The target is an Fe-S oxidoreductase from unclassified Candidatus Bathyarchaeota, possibly a single domain of it.

Target sequence: MGKAKLKARGEREFVIPYARGKLSTRSGEYEFYYPKGVRWGCKKCGACCRDASHRPRTVLLLPTDVKRLEEAGKKEFKVEVEGKEPFVAEMRKVGGACIYLTREGCHVYQDRAMLCRMYPFWVEREGRSLEVRVDTRCSGLGHGGELKEEFYRDLLIHALELRGED

Starting minibinder: KDYKTEIDEDRNEGVVYLDDDRYYVINRNDYYTFVQLYKNGKPVFGRGGILIIYNPVKDIKEAVKKVIDYI

The predicted pose of the binder on its target:
Amino acid sequence: MGKAKLKARGEREFVIPYARGKLSTRSGEYEFYYPKGVRWGCKKCGACCRDASHRPRTVLLLPTDVKRLEEAGKKEFKVEVEGKEPFVAEMRKVGGACIYLTREGCHVYQDRAMLCRMYPFWVEREGRSLEVRVDTRCSGLGHGGELKEEFYRDLLIHALELRGED
Amino acid sequence: KDYKTEIDEDRNEGVVYLDDDRYYVINRNDYYTFVQLYKNGKPVFGRGGILIIYNPVKDIKEAVKKVIDYI
């Protein structure tokens, strides 16, 4: 399967193309790929807050995530972890779901952890090549506004910081 | 065009086996069908790693059919 291609005018389906870019960082230049023209908006379905039937969902917390939640008055939301730098904790779960999952979605949406802010996207790295990946289980894909290159550049910078690379 | 397939309706996932080493993993939601190439059990990185089809289908069986017809 090669590049995604736009269909001719009048056809019933549209293949979303990849876009390629270059990202300059303190540690050098990366080339990156992302699906151009993808729309996304949270539908508050809560799926990203639950374990899948065979795949646990773990939300790792940065020191800044912990601080943000504590400043919002939250307590007893984390379990400390070791050997996961830059992460210092993970979000507590009850019955396979984040403690802040409600019937209306995430109760702490405005203060959510960096990993939750990046969801449904993440970045796969191979050498100096970065590919934006997407959790296709997120019902918000296709809903909402089109994500522009600036969004993906920010995502990539955060992903590199999470891996301890500059 | 006789591809071996697997369907998991609960997970909205399908697999289309191309040969001994390669297969597509297909997912969908209300808006998109996603196609990820795997080789030797690993996703293929780069521009060949994902294809997004913007034409909603009603279920994963239809999504798999569309992918097979496309290739």
């Amino acid at each position: 399967m090669g590049k995604a291609k736009l269909k001719a005018r009048g056809e019933r389906e549209f293949v979303i193309p990849y876009a390629r870019g270059k990202l300059s960082t303190r540690s050098g230049e990366y080339e990156f790929y992302y699906p151009k023209g993808v729309r996304w908006g949270c539908k508050k379905c809560g799926a990203c807050c639950r374990d899948a039937s065979h795949r646990p969902r773990t939300v790792l917390l940065l020191p800044t995530d912990v601080k943000r939640l504590e400043e919002a008055g939250k307590k007893e939301f984390k379990v400390e972890v070791e050997g996961k730098e830059p992460f210092v904790a993970e979000m507590r779960k009850v019955g396979g779901a984040c403690i802040y999952l409600t019937r209306e979605g995430c109760h702490v949406y405005q203060d959510r952890a960096m990993l939750c802010r990046m969801y449904p996207f993440w970045v796969e790295r191979e050498g100096r090549s970065l590919e934006v990946r997407v959790d296709t289980r997120c019902s918000g894909l296709g809903h909402g506004g089109e994500l522009k290159e600036e969004f993906y550049r920010d995502l990539l910078i955060h992903a590199l910081e999470l891996r301890g690379e500059d | 065009k006789d591809y071996k397939t697997e369907i998991d309706e609960d997970r909205n996932e399908g697999v289309v086996y191309l040969d001994d080493d390669r297969y597509y993993v297909i997912n969908r939601n209300d808006y998109y069908t996603f196609v990820q190439l795997y080789k030797n059990g690993k996703p293929v990185f780069g521009r060949g790693g994902i294809l997004i089809i913007y034409n909603p289908v009603k279920d994963i069986k239809e999504a798999v059919k569309k992918v097979i017809d496309y290739i």

All structures here are computed, and so is every verdict on whether a substitution strengthens, weakens or preserves binding; nothing is measured.

## Mutant 1: positions 27 and 34

The starting design, our first template, receives aspartate in place of Asn27 and tyrosine in place of Phe34. Asn27 hydrogen-bonds to target Thr136, and Phe34 rests against target Val134, Thr136 and Leu141. The mutant is predicted to bind more weakly and is dropped. It has no reliable pose to inspect, but a new charge or hydroxyl may be costly beside this largely nonpolar patch.

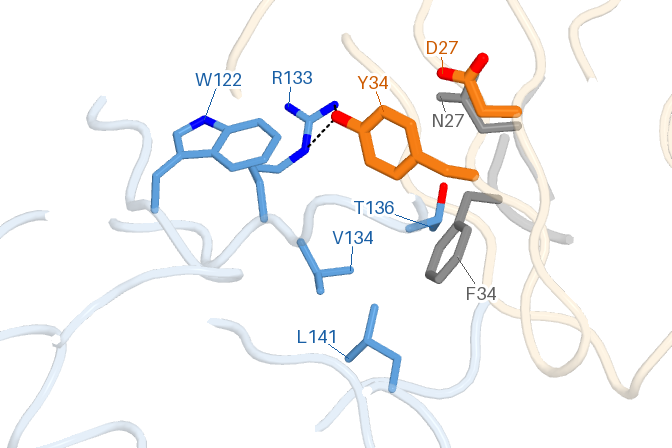
Aspartate in place of Asn27 and tyrosine in place of Phe34 near target Val134, Thr136 and Leu141, with old side chains gray, new ones orange and target residues blue. Throughout, dashed lines are the polar contacts of just the one model drawn; the text counts only contacts that most of the models share.

## Mutant 2: position 36

Next comes histidine in place of Gln36, a strand residue that only grazes target Arg133. The modelled interaction gets much stronger, and this mutant becomes the template. His36 both hydrogen-bonds to Arg133 and packs against it, and the binder shifts so that Arg28 and Asn29 bond to target Thr136. The ring probably helps by offering arginine a flat face and a polar partner at once.

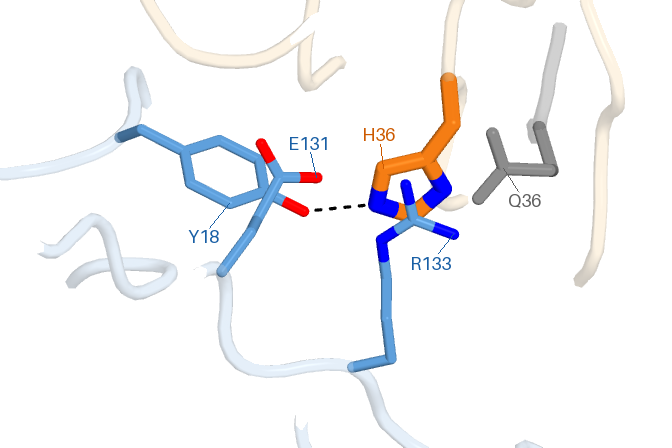
Histidine in place of Gln36, with target Tyr18, Glu131 and Arg133.

## Mutant 3: positions 11 and 38

This mutant has glutamine in place of Arg11, which leans on target His54, and glutamate in place of Tyr38, which hydrogen-bonds to target Arg133. Predicted binding weakens, so the template stays. Glu38 forms a salt bridge with Arg133, while Gln11 hardly reaches the target. An exposed salt bridge competes with water and may not repay the lost packing.

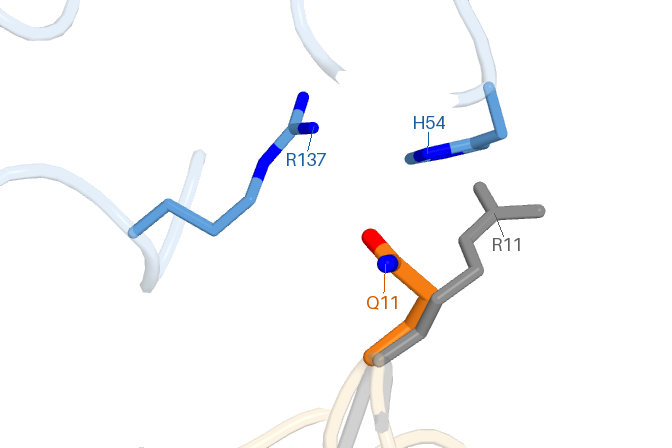
Glutamine in place of Arg11, with target His54 and Arg137.

## Mutant 4: positions 31 and 45

Here we have leucine in place of Tyr31 and lysine in place of Phe45. Tyr31 contacts target Gly142 and His143; Phe45 lies across target Tyr33 and the strands spanning Glu124 to Glu131. The mutant is predicted to bind much more weakly and is discarded, with no dependable pose. Nearby glutamates might seem to invite lysine, but their stems may prefer nonpolar cover. Losing Tyr31's hydrogen bond to His143 could also matter.

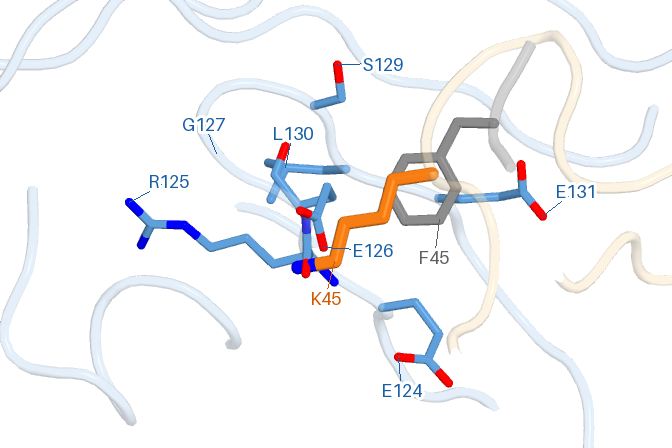
Lysine in place of Phe45, laid onto the template's pose, with target Glu124, Glu126 and Glu131.

## Mutant 5: positions 11 and 45

The substitutions are tyrosine in place of Arg11, beside target His54, and isoleucine in place of Phe45, on the glutamate-rich strands. The modelled interaction gets stronger, and both carry forward. Tyr11 packs on His54 and hydrogen-bonds to it. Ile45 keeps most of phenylalanine's contacts and adds a backbone hydrogen bond to target Glu126, suggesting that this surface needs no aromatic ring.

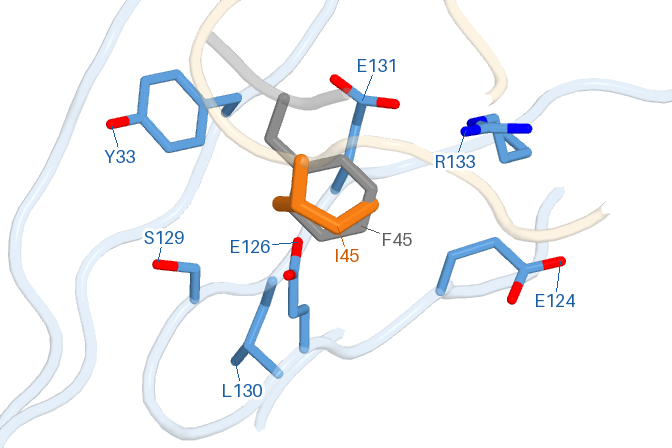
Isoleucine in place of Phe45, with target Tyr33, Glu124, Glu126 and Glu131.

## Mutant 6: position 11

Putting arginine in place of Tyr11 reverses the substitution next to target His54. Predicted binding is essentially unchanged, and the template keeps tyrosine. Arg11 still packs on His54, though it loses the hydrogen bond and sits near the like charge of target Arg137. Since this reversal costs so little, Ile45 probably supplies most of the previous gain.

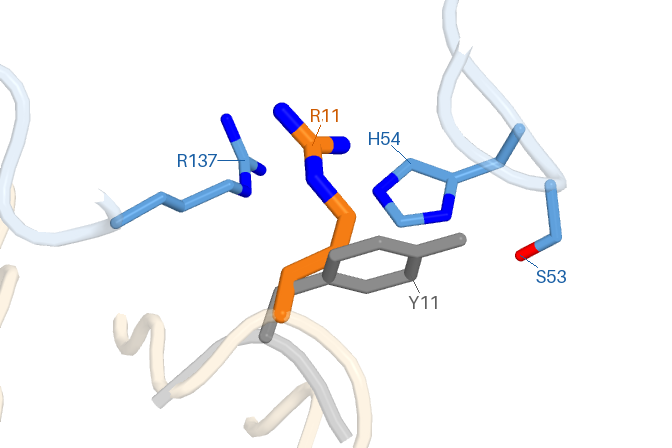
Arginine in place of Tyr11, with target Ser53, His54 and Arg137.

## Mutant 7: positions 28 and 70

This mutant carries methionine in place of Arg28, whose backbone bonds to target Thr136, and phenylalanine in place of Tyr70, a helix residue touching target Lys5 and Val15. The modelled interaction holds steady, and neither is adopted. Met28 keeps the bond, which needs no particular side chain. Phe70 only brushes target Phe14, but the binder shifts and its Asp8 engages target His54 and Arg55, perhaps compensating.

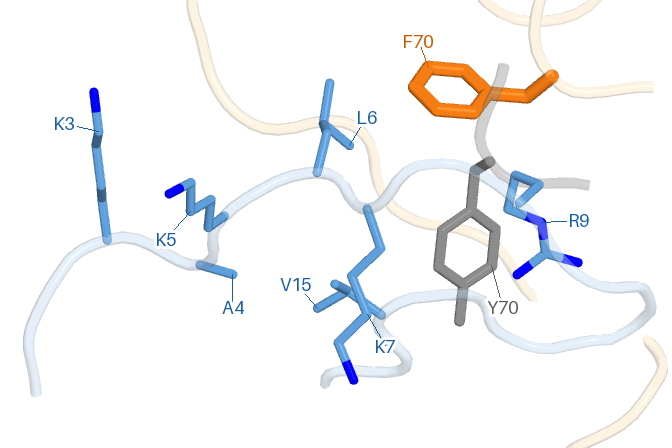
Phenylalanine in place of Tyr70, with target Lys5 and Val15.

## Mutant 8: positions 28 and 46

Now there is alanine in place of Arg28, with its backbone bond to target Thr136, and leucine in place of Gly46, a loop residue scarcely touching target Tyr33 and Glu131. The mutant is predicted to bind far more weakly and is set aside. No trustworthy pose emerges. Glycine allows backbone angles that other residues resist, so leucine may strain the loop, although alanine could share the blame.

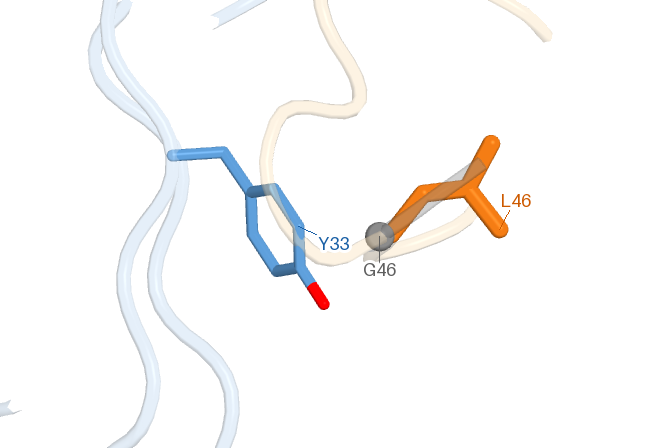
Leucine in place of Gly46, laid onto the template's pose, with target Tyr33.

## Mutant 9: positions 45 and 46

One loop takes both valine in place of Ile45 and histidine in place of Gly46. Ile45 covers the target's glutamate-rich strands, which Gly46 just skims. The modelled interaction gets weaker, leaving the template as it is. In the shifted pose, Val45 trades that packing for a backbone bond to target Arg133, His46 contributes little, and Tyr11 leaves target His54. Replacing glycine may have reshaped the loop.

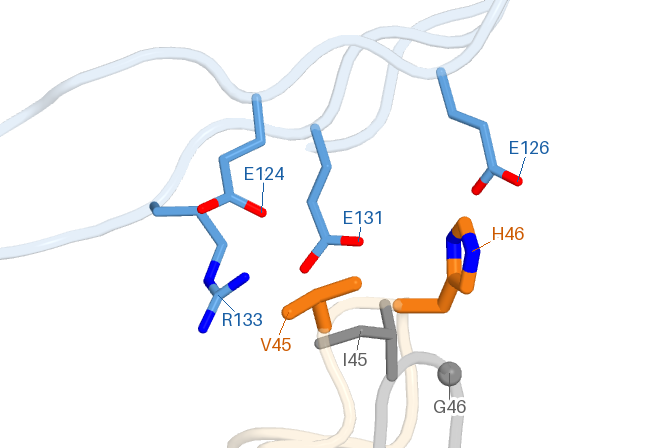
Valine in place of Ile45 and histidine in place of Gly46, with the template laid onto the new pose near target Glu124, Glu126, Glu131 and Arg133.

## Mutant 10: positions 27 and 32

We next see histidine in place of Asn27, now only just touching target Thr136, and glutamate in place of Tyr32. That tyrosine packs on target Val38, Leu141 and Gly142 and hydrogen-bonds to the backbone of target Arg39. Predicted binding falls sharply, no convincing pose is found, and the mutant is dropped. Exchanging a well-packed ring for a charge among nonpolar groups is the likelier cause, though the two substitutions cannot be separated.

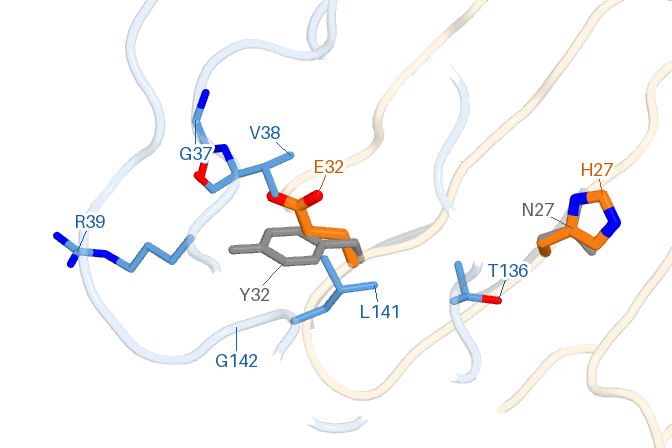
Histidine in place of Asn27 and glutamate in place of Tyr32, laid onto the template's pose, with target Val38, Arg39, Thr136 and Leu141.

## Mutant 11: positions 46 and 53

This mutant pairs leucine in place of Gly46, near target Tyr33, with leucine in place of Ile53. Ile53 bonds backbone to backbone with target Phe14 and packs on Phe14 and Ile16. The mutant is predicted to bind more weakly and is not kept. Leu46 reaches Tyr33, but Leu53 retains only the packing on Phe14. Looser strand pairing may be responsible, or again the missing glycine.

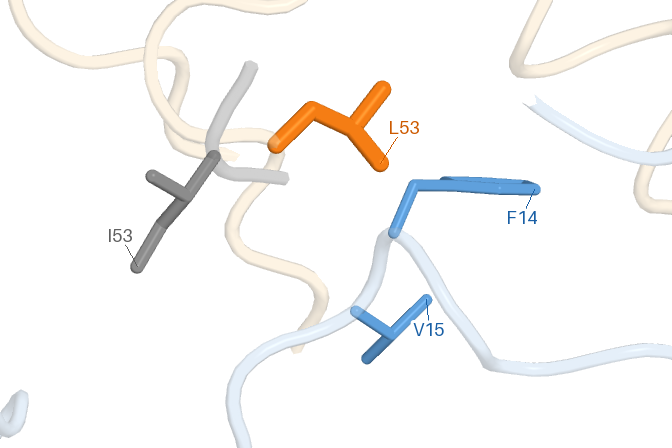
Leucine in place of Ile53, with the template laid onto the new pose near target Phe14 and Val15.

## Mutant 12: positions 51 and 53

The binder's pairing strand receives tyrosine in place of Leu51 and phenylalanine in place of Ile53. Their backbones bond to target Ile16 and Phe14, respectively, and Leu51 also touches target Pro35. The mutant is predicted to bind more tightly and becomes the template. Tyr51 spreads over target Glu13, Phe14 and Val15, while Phe53 makes little contact. The strand slides, so binder Ile50 now pairs with target Ile16 and binder Gly48 with target Tyr18. This new register may accommodate the rings well.

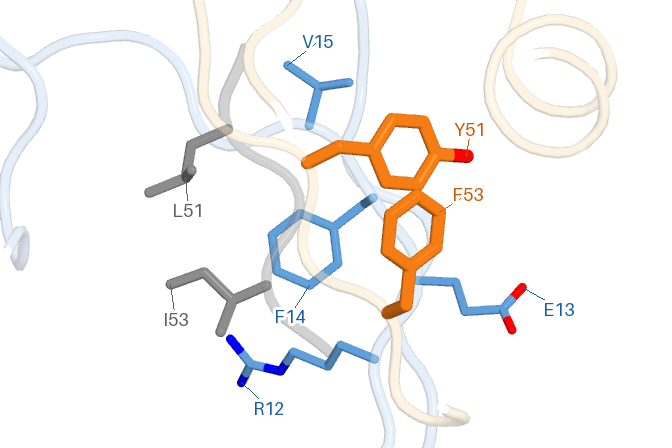
Tyrosine in place of Leu51 and phenylalanine in place of Ile53, with the template laid onto the new pose near target Glu13, Phe14 and Val15.

## Mutant 13: positions 29 and 51

Here the binder has phenylalanine in place of Asn29, lightly touching target Thr136, Cys138 and Leu141, and tryptophan in place of Tyr51, which covers target Glu13 to Val15. The modelled interaction gets much weaker, and the template stands. Without a reliable pose the cause is uncertain. Either larger ring might crowd the interface, and phenylalanine cannot make the hydrogen bonds Asn29 offers target backbone in other poses.

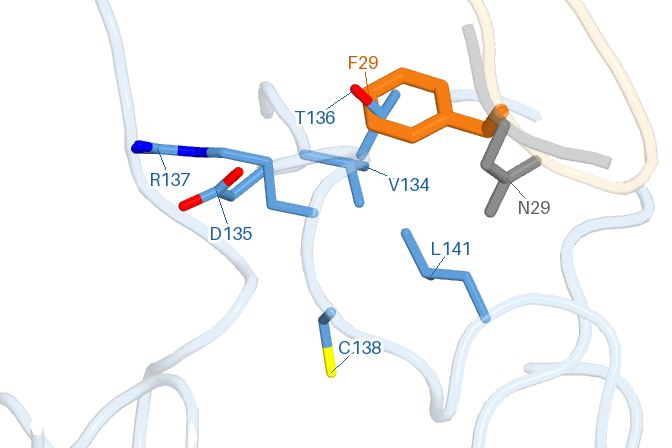
Phenylalanine in place of Asn29, laid onto the template's pose, with target Thr136, Cys138 and Leu141.

## Mutant 14: positions 28, 47, 50 and 54

Four substitutions arrive together: threonine in place of Arg28, glutamate in place of Arg47, serine in place of Ile50 and lysine in place of Tyr54. On the target, Arg28 bonds to Thr136, Arg47 grazes Glu131, Ile50 pairs with Ile16 and touches Pro35, and Tyr54 rests on Glu11. The mutant is predicted to bind more tightly, and all four carry forward.

The pose shifts again. Ser50 pairs with target Tyr18 and hydrogen-bonds to target Glu131. Lys54 pairs with target Phe14, bonds to the backbone of target Glu13, and packs on both and on Ile16. Thr28 and Glu47 make little contact. Securing both ends of the strand plausibly explains the gain, but no substitution is isolated.

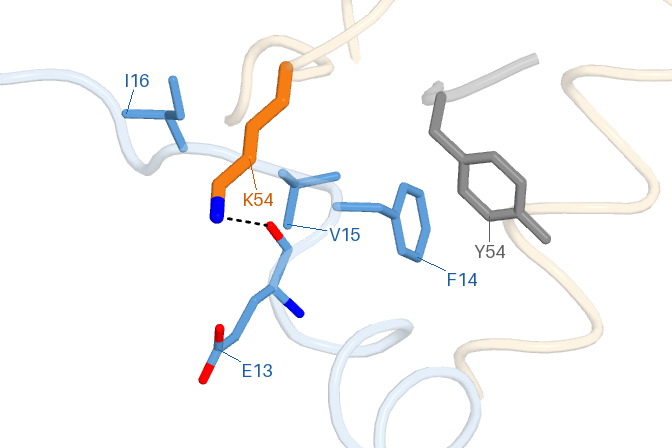
Lysine in place of Tyr54, with the template laid onto the new pose near target Glu13, Phe14 and Ile16.

## Mutant 15: positions 36, 46, 50 and 54

This mutant combines phenylalanine in place of His36, arginine in place of Gly46, alanine in place of Ser50 and valine in place of Lys54. His36 holds target Tyr18 and Arg133, Gly46 skims target Tyr33, and Ser50 and Lys54 tie down the pairing strand. Predicted binding is far weaker, so it is discarded.

Arg46 makes salt bridges to target Glu126 and Glu131, and Val54 stays paired with target Phe14. However, Phe36 moves to target Val134 and Thr136, and Ala50 loses serine's hydrogen bonds. The new charge pairs apparently cannot offset these losses.

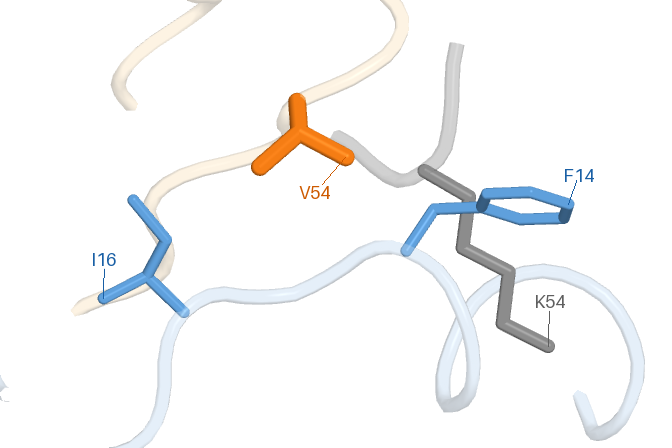
Valine in place of Lys54, with the template laid onto the new pose near target Phe14 and Ile16.

## Mutant 16: positions 27 and 45

Next are serine in place of Asn27, at the edge of target Thr136, and valine in place of Ile45, on the glutamate-rich strands. The mutant is predicted to bind about as tightly as the template, which is retained. Ser27 stays peripheral, and Val45 packs broadly from target Glu124 to Glu131. Valine appears adequate here, which points toward His46 as the trouble in mutant 9, although the templates differ.

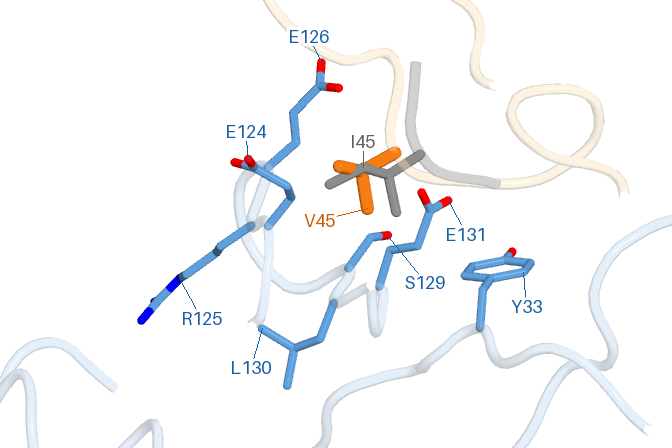
Valine in place of Ile45, with target Tyr33, Glu124, Glu126 and Glu131.

## Mutant 17: position 11

The sole substitution is tryptophan in place of Tyr11, which now lies against target Ala52, Arg55 and Arg137. The modelled interaction keeps about the same strength, and tyrosine stays. Trp11 touches the same residues, so the extra ring area seems to find nothing useful to cover.

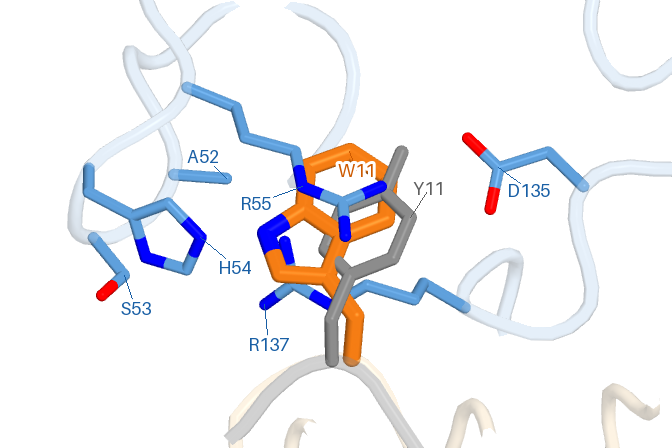
Tryptophan in place of Tyr11, with target Ala52, Arg55 and Arg137.

## Mutant 18: positions 28 and 53

Two original residues return: arginine in place of Thr28, which grazes target Thr136, and isoleucine in place of Phe53, which packs on target Phe14 and Val15. Predicted binding is comparable, and the template is kept. Arg28 regains its backbone bond to Thr136, while Ile53 has only faint contact with Phe14. The effects may cancel, or neither side chain may matter much.

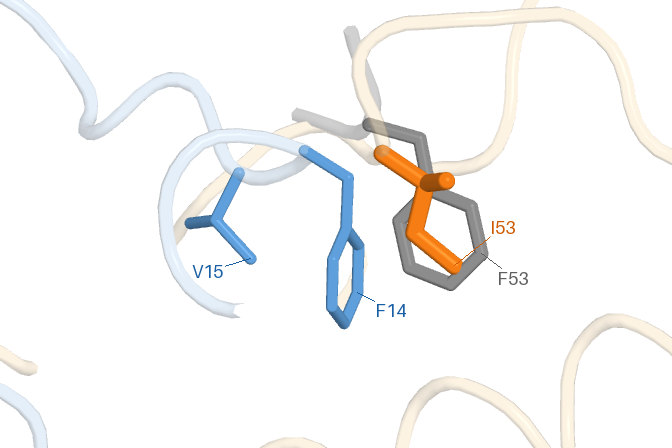
Isoleucine in place of Phe53, with target Phe14 and Val15.

## What the predictions favor

The best design is mutant 14, which has a confidently modelled interface and is predicted to bind much more tightly than the starting binder.

Final sequence: KDYKTEIDEDYNEGVVYLDDDRYYVINTNDYYTFVHLYKNGKPVIGEGGSYIFKNPVKDIKEAVKKVIDYI

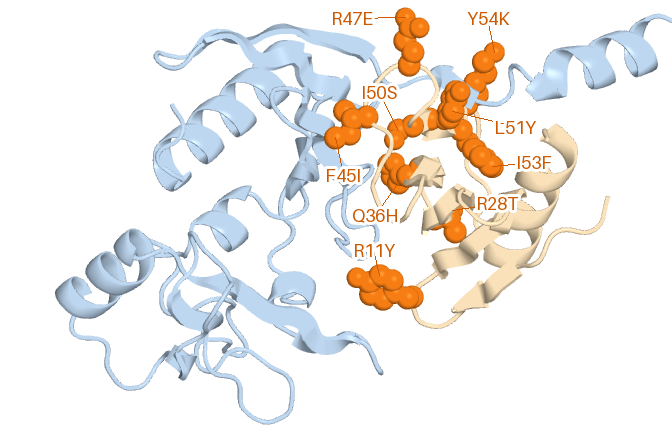
The final complex, with the target pale blue, the binder pale orange and side chains that differ from the start as orange spheres.

The predictions favor a binder strand, residues 50 to 54, paired with the backbone of target Phe14, Ile16 and Tyr18. The preferred version has a small hydrogen-bonding serine at 50, tyrosine at 51 and a long lysine at 54, although these arrive in groups. The clearest single gain is histidine at 36, a polar ring against target Arg133.

At binder position 45, a branched nonpolar side chain, isoleucine or valine, suits the target's glutamate-rich strands. Tyr31, Tyr32 and Phe34 cover the region around target Val38, Val134 and Leu141, with Asn29 bonding to target Thr136; every mutant altering one of these four is predicted to bind more weakly. Position 11 accepts tyrosine, tryptophan or arginine, and position 28 tolerates arginine, methionine or threonine.

The models argue against replacing Gly46, placing charges at 32 or 45, and giving up packing or hydrogen bonds for a salt bridge. Each of these cautions rests on mutants with several substitutions, so each remains an inference.